# Reading a minibinder interface on a PemK-like protein

The target is a bacterial PemK-like protein, possibly a single domain of it.

Target sequence: MGTSTGIALSSGLCPGGVVLLPFPFSDLSETKLRPALLIAETGRGDWICCQITSQPYADPQAVEIDDNHFAKGSLRRISYVRPGKLFTANRSLFRRSLGLISANALESIRKALIAIISSPAASA

Starting minibinder, 81 residues: DEERAVTRLARAAALRQFRRMRRLGRRPFAADEDDDDWEPYDPDYAEFRRRLGGDRRLLSLAWRTFHAALYRLAAEDEAAQ

Predicted starting complex, target first:
């Protein structure tokens, strides 16, 4: 067995999970896998997710995560959750689980998300 | 001071990585681009972790400085072509 494709995913999806999936805006490559943070399941295996990037980005809303923010697993480098880069994806797209962030880290990200969603477009 | 030493370390690492990428015909992503693919191991990050221990603040500074320097070198090289 080379890769345990899908086995850990079928038993372990919950808010705070970090998964690899092909990103929908990559028009030429379904083999390009990017990490995403699972925020909330919305039924029928659909999940609200946040994009995760390894590139430092001048985004004042970005939340830095590292190994200390993981309860299980790791991204193996400092990474950035971007709460303003929300998307939905079905669990059938998830290729691998990379880990689970801590409850405290997830709560921090949830608060950032809520602040964005609750904010007026011009100002708060 | 520790922050200046970390900055010098990170800039030197960026120059070495930039030269390696040039020799291989590759380009780093710009600082404002999304990642193309996730890689499970990054030798530059591993070296920063080894040298800085578990100091999260200094490691974060090194990582951010490294990428900023690499982006700047790549942009300067593109402008020169």
């Amino acid at each position: 067995m080379g890769t345990s494709t899908g086995i850990a995913l079928s038993s372990g999806l919950c808010p705070g999970g970090v998964v690899l999936l092909p990103f929908p805006f990559s028009d030429l490559s379904e083999t390009k896998l990017r990490p995403a943070l699972l925020i909330a399941e919305t039924g029928r295996g659909d999940w609200i997710c946040c994009q995760i990037t390894s590139q430092p980005y001048a985004d004042p809303q970005a939340v830095e995560i590292d190994d200390n923010h993981f309860a299980k697993g790791s991204l193996r480098r400092i990474s950035y959750v971007r709460p303003g880069k929300l998307f939905t994806a079905n669990r059938s797209l998830f290729r691998r689980s990379l880990g689970l962030i801590s409850a405290n880290a997830l709560e921090s990200i949830r608060k950032a998300l809520i602040a964005i969603i609750s904010s007026p477009a011009a100002s708060a | 001071d520790e922050e200046r030493a970390v900055t010098r370390l990170a800039r030197a690492a960026a120059l070495r990585q930039f030269r390696r990428m040039r020799r291989l015909g590759r380009r780093p992503f710009a600082a404002d681009e999304d990642d193309d693919d996730w890689e499970p191991y990054d030798p530059d990050y591993a070296e920063f972790r080894r040298r800085l221990g578990g100091d999260r603040r200094l490691l974060s500074l090194a990582w951010r400085t490294f990428h900023a320097a690499l982006y700047r070198l790549a942009a300067e090289d593109e402008a020169a072509q």

The target's site combines strands and loops. Leu20, Pro35, Leu75 and Leu98 form a hydrophobic patch beside the strand carrying Lys32 and Arg34. One loop presents Ser54 to Tyr57, another presents Arg76 to Ile78, and Glu64 and Asp66 add negative charge. The binder meets this surface with an acidic loop and its second and third helices.

All structures and outcomes here come from computational prediction, with nothing measured in a laboratory. Each variant is made from the reference, the best design so far, and its mutations are carried forward only if it ranks better.

## 1. W38D

W38D ranks worse than the starting design. Binder Trp38 sits in the acidic loop and rests against target Leu20, Pro35, Leu75 and Leu98. With aspartate there, the binder cannot be placed reliably. A small, charged side chain is probably a poor cover for this hydrophobic patch.

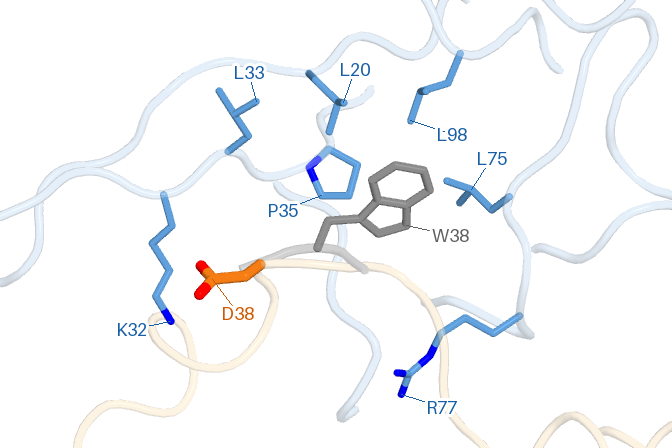
W38D near target Leu20, Pro35, Leu75 and Leu98, with the old side chain gray, the new one orange and target residues blue. Dashes in these pictures mark polar contacts in a single prediction; the text counts only contacts that most of the models share.

## 2. W38D and H67L

Combining W38D with H67L is predicted to be damaging. In the reference, His67 on the binder's third helix hydrogen-bonds to target Gln55 and touches Pro56. The variant has no dependable binding arrangement. Leucine does not rescue the loss of tryptophan, and its own effect remains unknown.

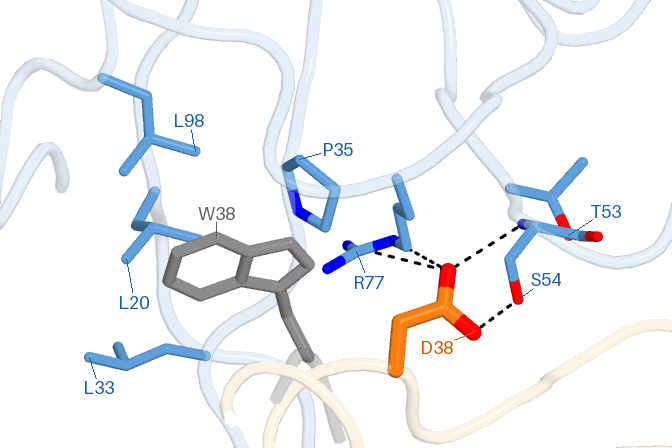
W38D among target Leu20, Leu33, Pro35, Arg77 and Leu98.

## 3. Y45W and L59M

Together, Y45W and L59M rank far worse. Tyr45, on the binder's second helix, lies against target Arg76, Arg77 and Ile78, while Leu59 on its third helix also meets Ile78. The variant's placement is uncertain. A bulkier ring may crowd this target loop, but the methionine could share the blame.

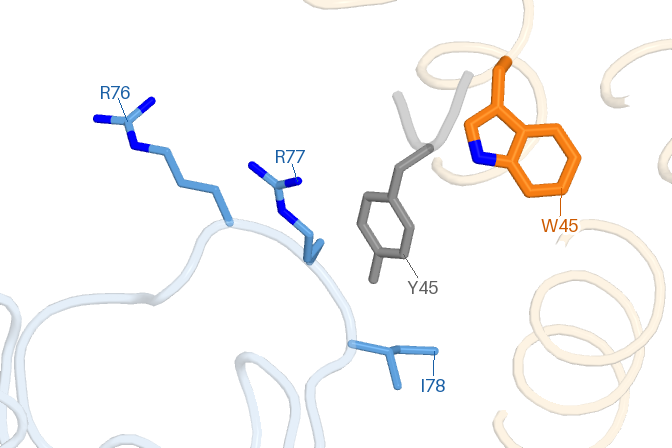
Y45W laid onto the earlier design's pose, beside target Arg76, Arg77 and Ile78.

## 4. D35Q and P40W

The loop mutations D35Q and P40W are expected to hurt as a pair. Binder Asp35 hydrogen-bonds through its backbone to target Arg34, and binder Pro40 grazes target Arg76 and Arg77. No trustworthy complex emerges after the change, so the lost charge, lost rigidity and added bulk all remain possible causes.

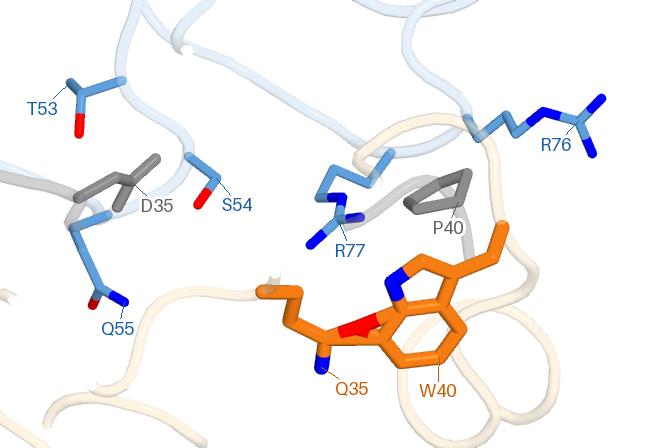
D35Q and P40W laid onto the earlier design's pose, near target Thr53, Ser54, Gln55, Arg76 and Arg77.

## 5. D35E

D35E is predicted to be advantageous. Where aspartate offers a backbone hydrogen bond, binder Glu35 forms a salt bridge with target Arg34, hydrogen-bonds to Thr53 and Ser54, and lies against Gln55. The extra methylene probably brings the same charge within reach of these partners. Binder Glu33 also gains a salt bridge to target Lys85, and binder Asp34 meets target Phe25. This variant becomes the reference.

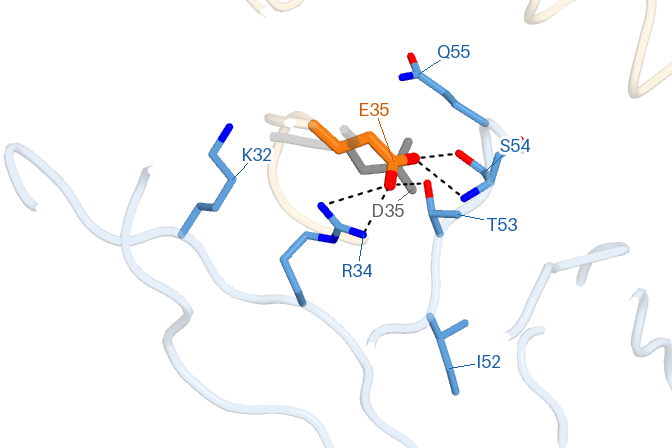
D35E beside target Arg34, Thr53, Ser54 and Gln55.

## 6. Y45I

With Y45I, the design ranks far worse. The binder's tyrosine spans target Arg76, Arg77 and Ile78, whereas isoleucine leaves the complex poorly defined. A flat aromatic ring can lie along arginine side chains in a way that a short, branched group cannot, so hydrophobicity alone seems insufficient here.

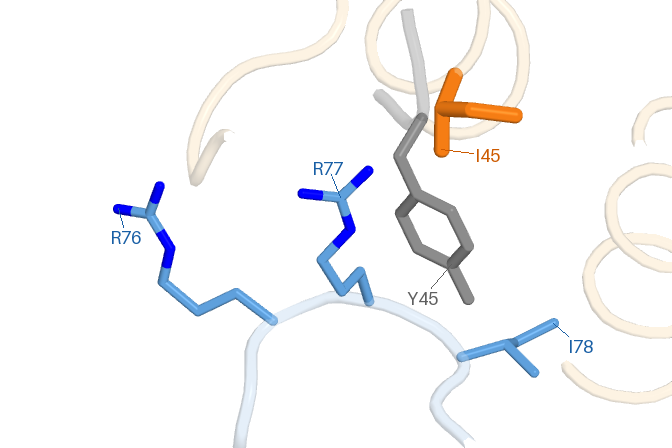
Y45I next to target Arg76, Arg77 and Ile78.

## 7. E33D and W38F

E33D with W38F is predicted to be damaging. The shorter binder Asp33 loses the salt bridge to target Lys85 and only brushes Lys32. Binder Phe38 retains the hydrophobic patch and a backbone hydrogen bond with target Leu33, but lacks tryptophan's contact with Arg77. Both mutations preserve chemistry while reducing reach, and either could be responsible.

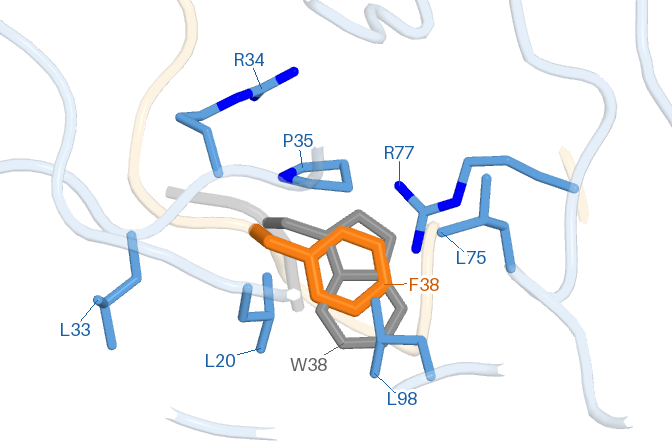
W38F among target Leu20, Leu33, Pro35, Leu75, Arg77 and Leu98.

## 8. R56G

R56G ranks worse. Arg56, on the binder's third helix, forms salt bridges with target Glu64 and Asp66, while glycine makes no lasting contact. Losing this charge pairing is a likely cause, and glycine's flexibility may also loosen the helix.

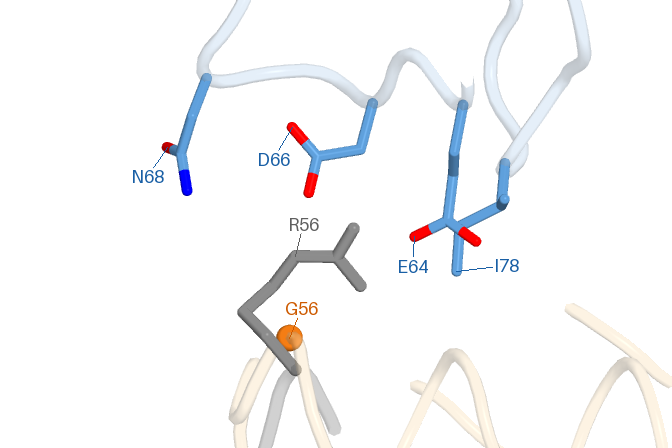
R56G near target Glu64, Asp66, Asn68 and Ile78.

## 9. W38V and Y41F

W38V plus Y41F is expected to hurt greatly. In the reference, binder Trp38 covers the hydrophobic patch, whereas binder Tyr41 only skims target Arg77. The variant cannot be positioned with confidence. Valine's small size is the more plausible cause, although the mutations are not tested separately.

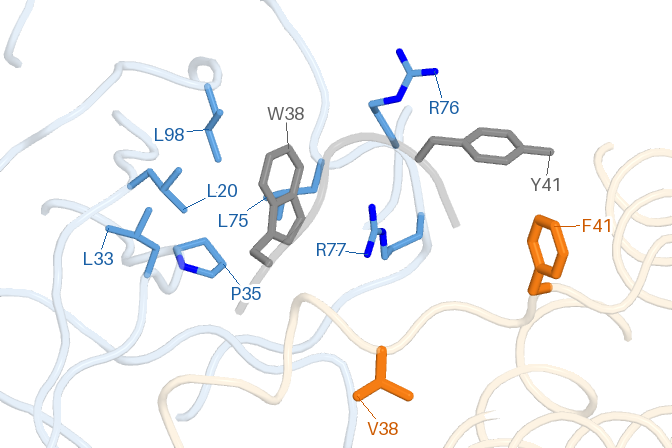
W38V and Y41F laid onto the earlier design's pose, near target Leu20, Pro35, Leu75, Arg77 and Leu98.

## 10. A31P

A31P ranks better and joins D35E in the reference. Binder Ala31 has no persistent partner, and proline makes only glancing contact with target Tyr57. The salt bridge from binder Asp42 to target Arg77 disappears, so the contacts do not explain the gain. Proline may restrict the loop to a suitable shape.

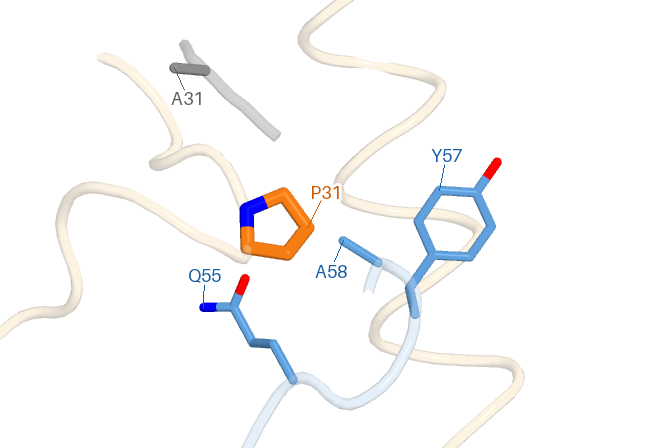
A31P near target Gln55, Tyr57 and Ala58, with the old binder laid onto the new pose.

## 11. R64L

R64L is predicted to be severely damaging. Arg64, on the binder's third helix, forms a salt bridge with target Glu64 and leans on Tyr80. Leucine exchanges these for contact with target Pro56. Neither that nor a new hydrogen bond from binder Tyr71 to target Gln55 compensates, suggesting that a long, positive side chain suits this position.

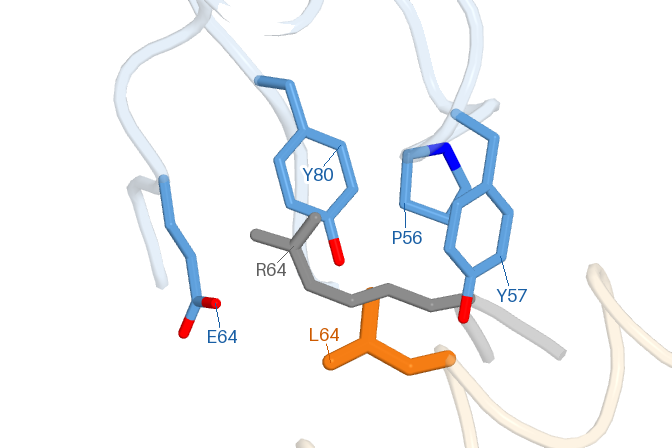
R64L beside target Pro56, Tyr57, Glu64 and Tyr80.

## 12. F29P and S60R

F29P and S60R together are expected to help. On the binder's third helix, Arg60 replaces serine's hydrogen bond to target Glu64 with a salt bridge and close packing. Binder Pro29, like phenylalanine, only grazes target Gln55, but the backbone of neighbouring Ala30 now hydrogen-bonds to that glutamine. Charge pairing, loop shape or both may contribute. Both mutations enter the reference.

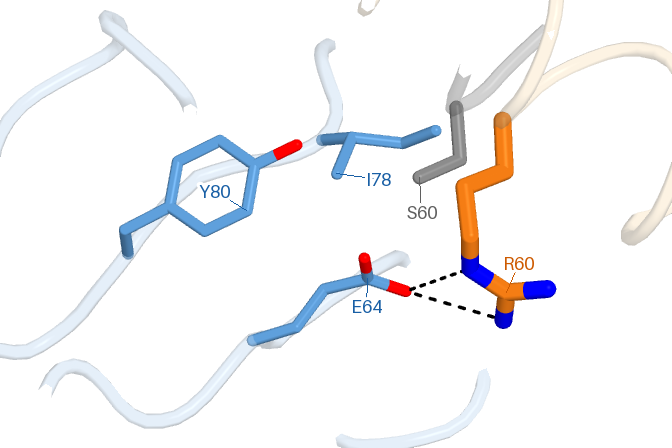
S60R near target Glu64, Ile78 and Tyr80.

## 13. P40I

The P40I variant ranks far worse. In this reference, the backbone at binder Pro40 hydrogen-bonds to target Arg76 and Arg77. Isoleucine keeps the Arg77 bond but merely rests against Arg76. Binder Asp36 also loses its backbone bond to target Arg34, and binder Asp37 its contact with target Lys32. Although other contacts appear, this pattern suggests that proline helps organize the loop.

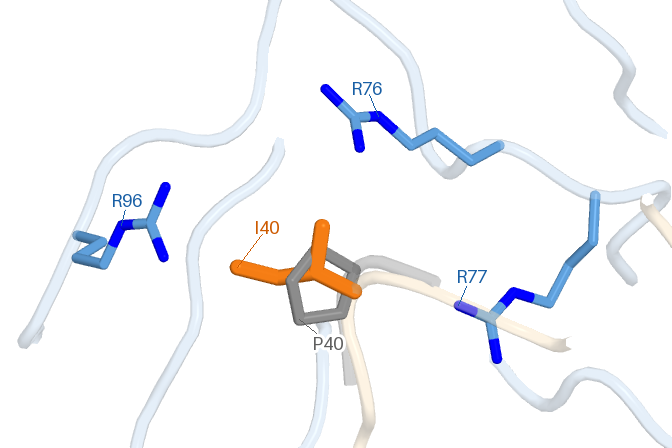
P40I beside target Arg76, Arg77 and Arg96.

## 14. E35M

E35M is expected to hurt. Binder Glu35 engages target Arg34, Thr53, Ser54 and Gln55, while methionine finds no stable partner. Methionine has comparable length but no carboxylate, so the advantage of glutamate appears to depend on polar chemistry as well as reach.

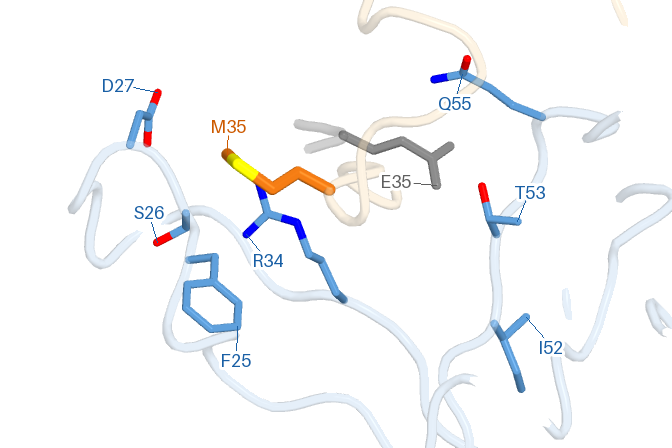
E35M among target Phe25, Arg34, Thr53 and Gln55.

## 15. P29Q

Introducing P29Q makes the design rank worse. Binder Gln29 hydrogen-bonds to target Gln55, which proline scarcely contacts, but binder Ala30 loses its backbone bond to the same residue. A flexible side-chain bond may be a poor trade for one made by a restrained backbone.

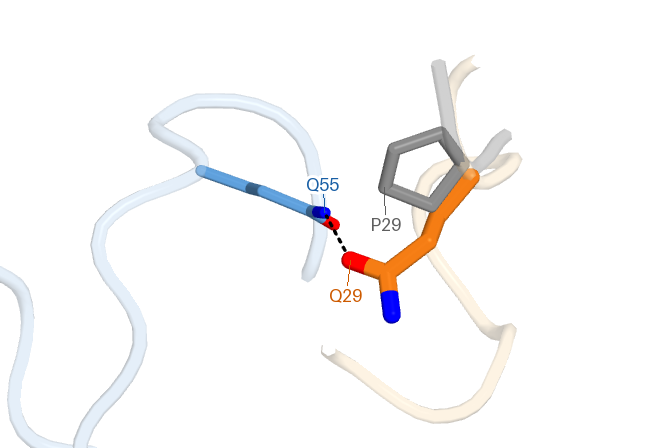
P29Q next to target Gln55.

## 16. P31Y and W63Y

The combination of P31Y and W63Y is predicted to be strongly damaging. Binder Tyr31 settles against target Tyr57. On the binder's third helix, Tyr63 still touches target Ile78 but loses tryptophan's hydrogen bond to that residue's backbone and its contact with Arg77. Binder Glu35 also loses its salt bridge to target Arg34. The missing indole, a rearranged loop or both could explain the drop.

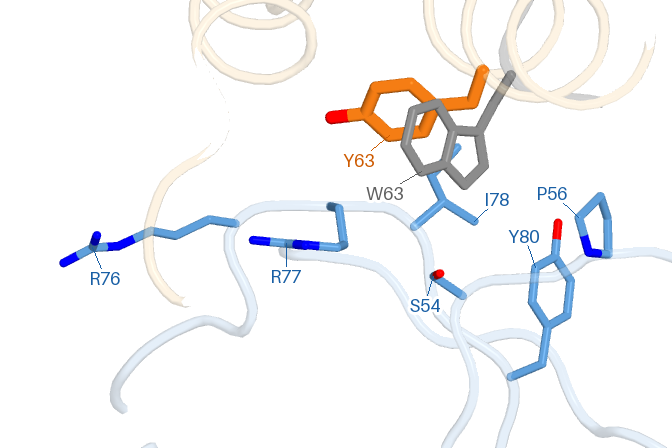
W63Y near target Arg76, Arg77, Ile78 and Tyr80.

## 17. D32S and E35I

D32S with E35I ranks far worse. In the reference, binder Asp32 and Glu35 form salt bridges with target Arg82 and Arg34, respectively. Without these carboxylates, the prediction gives no reliable complex. Lost charge pairing is a reasonable explanation, though each mutation's share is unknown.

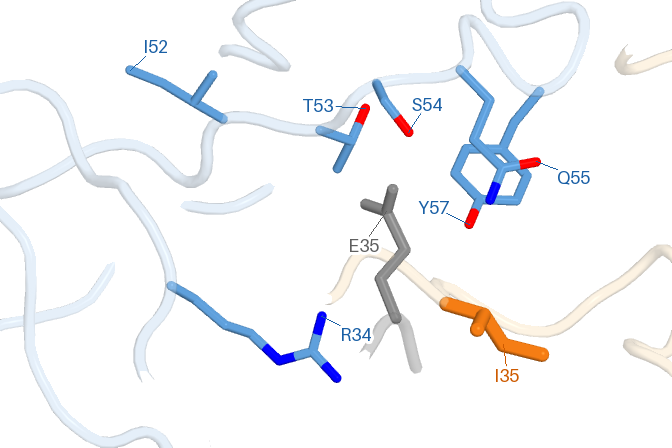
E35I beside target Arg34, Thr53, Ser54 and Gln55.

## 18. W38D

In the current reference, W38D is expected to hurt severely. Binder Asp38 only brushes target Leu20, Leu33 and Arg96, giving up tryptophan's hydrophobic contacts and backbone bond with Leu33. Binder Glu35 also loses its hydrogen bond to target Thr53. The gains elsewhere apparently cannot replace coverage of the hydrophobic patch.

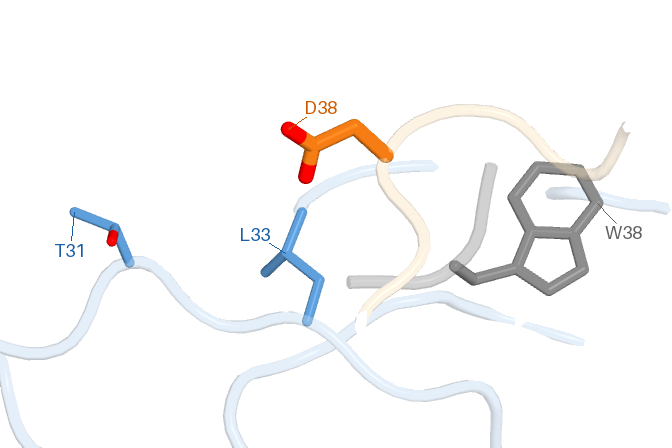
W38D near target Thr31 and Leu33, with the old binder laid onto the new pose.

## What this target wants from a binder

The best design is variant 12, carrying F29P, A31P, D35E and S60R. It ranks far better than the start, and its interface is predicted with confidence.

Final sequence: DEERAVTRLARAAALRQFRRMRRLGRRPPAPDEDEDDWEPYDPDYAEFRRRLGGDRRLLRLAWRTFHAALYRLAAEDEAAQ

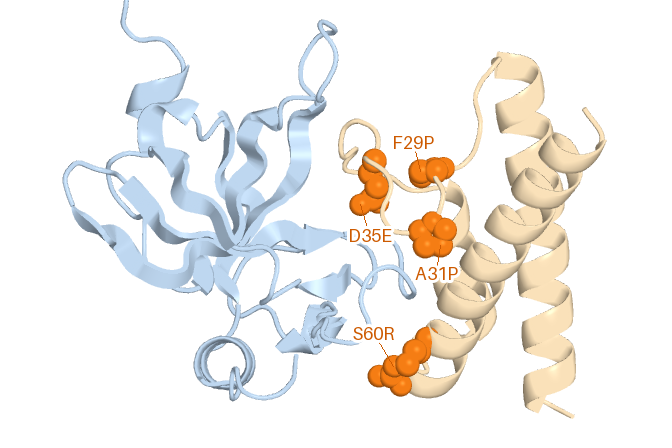
The final complex, with the target pale blue, the binder pale orange and side chains that differ from the start as orange spheres.

The predictions favor a binder loop that places tryptophan at position 38 over target Leu20, Pro35, Leu75 and Leu98, and glutamate at 35 within reach of target Arg34, Thr53 and Ser54. They also favor prolines at binder positions 29, 31 and 40, probably for their control of loop shape.

On the binder's helices, the preferred arrangement sets Tyr45 and Trp63 against the target loop around Arg77 and Ile78, with arginines at binder positions 56, 60 and 64 near the target's acidic Glu64 and Asp66 region. The evidence for Arg60 and Trp63 comes only from paired mutations, and in the final complex binder Arg64 contacts target Pro56 and Tyr57, so its value may extend beyond charge.

The predictions argue against a small or charged residue at binder position 38, a hydrophobic one at 35, isoleucine at 40 or 45, and removing the arginines at 56 or 64.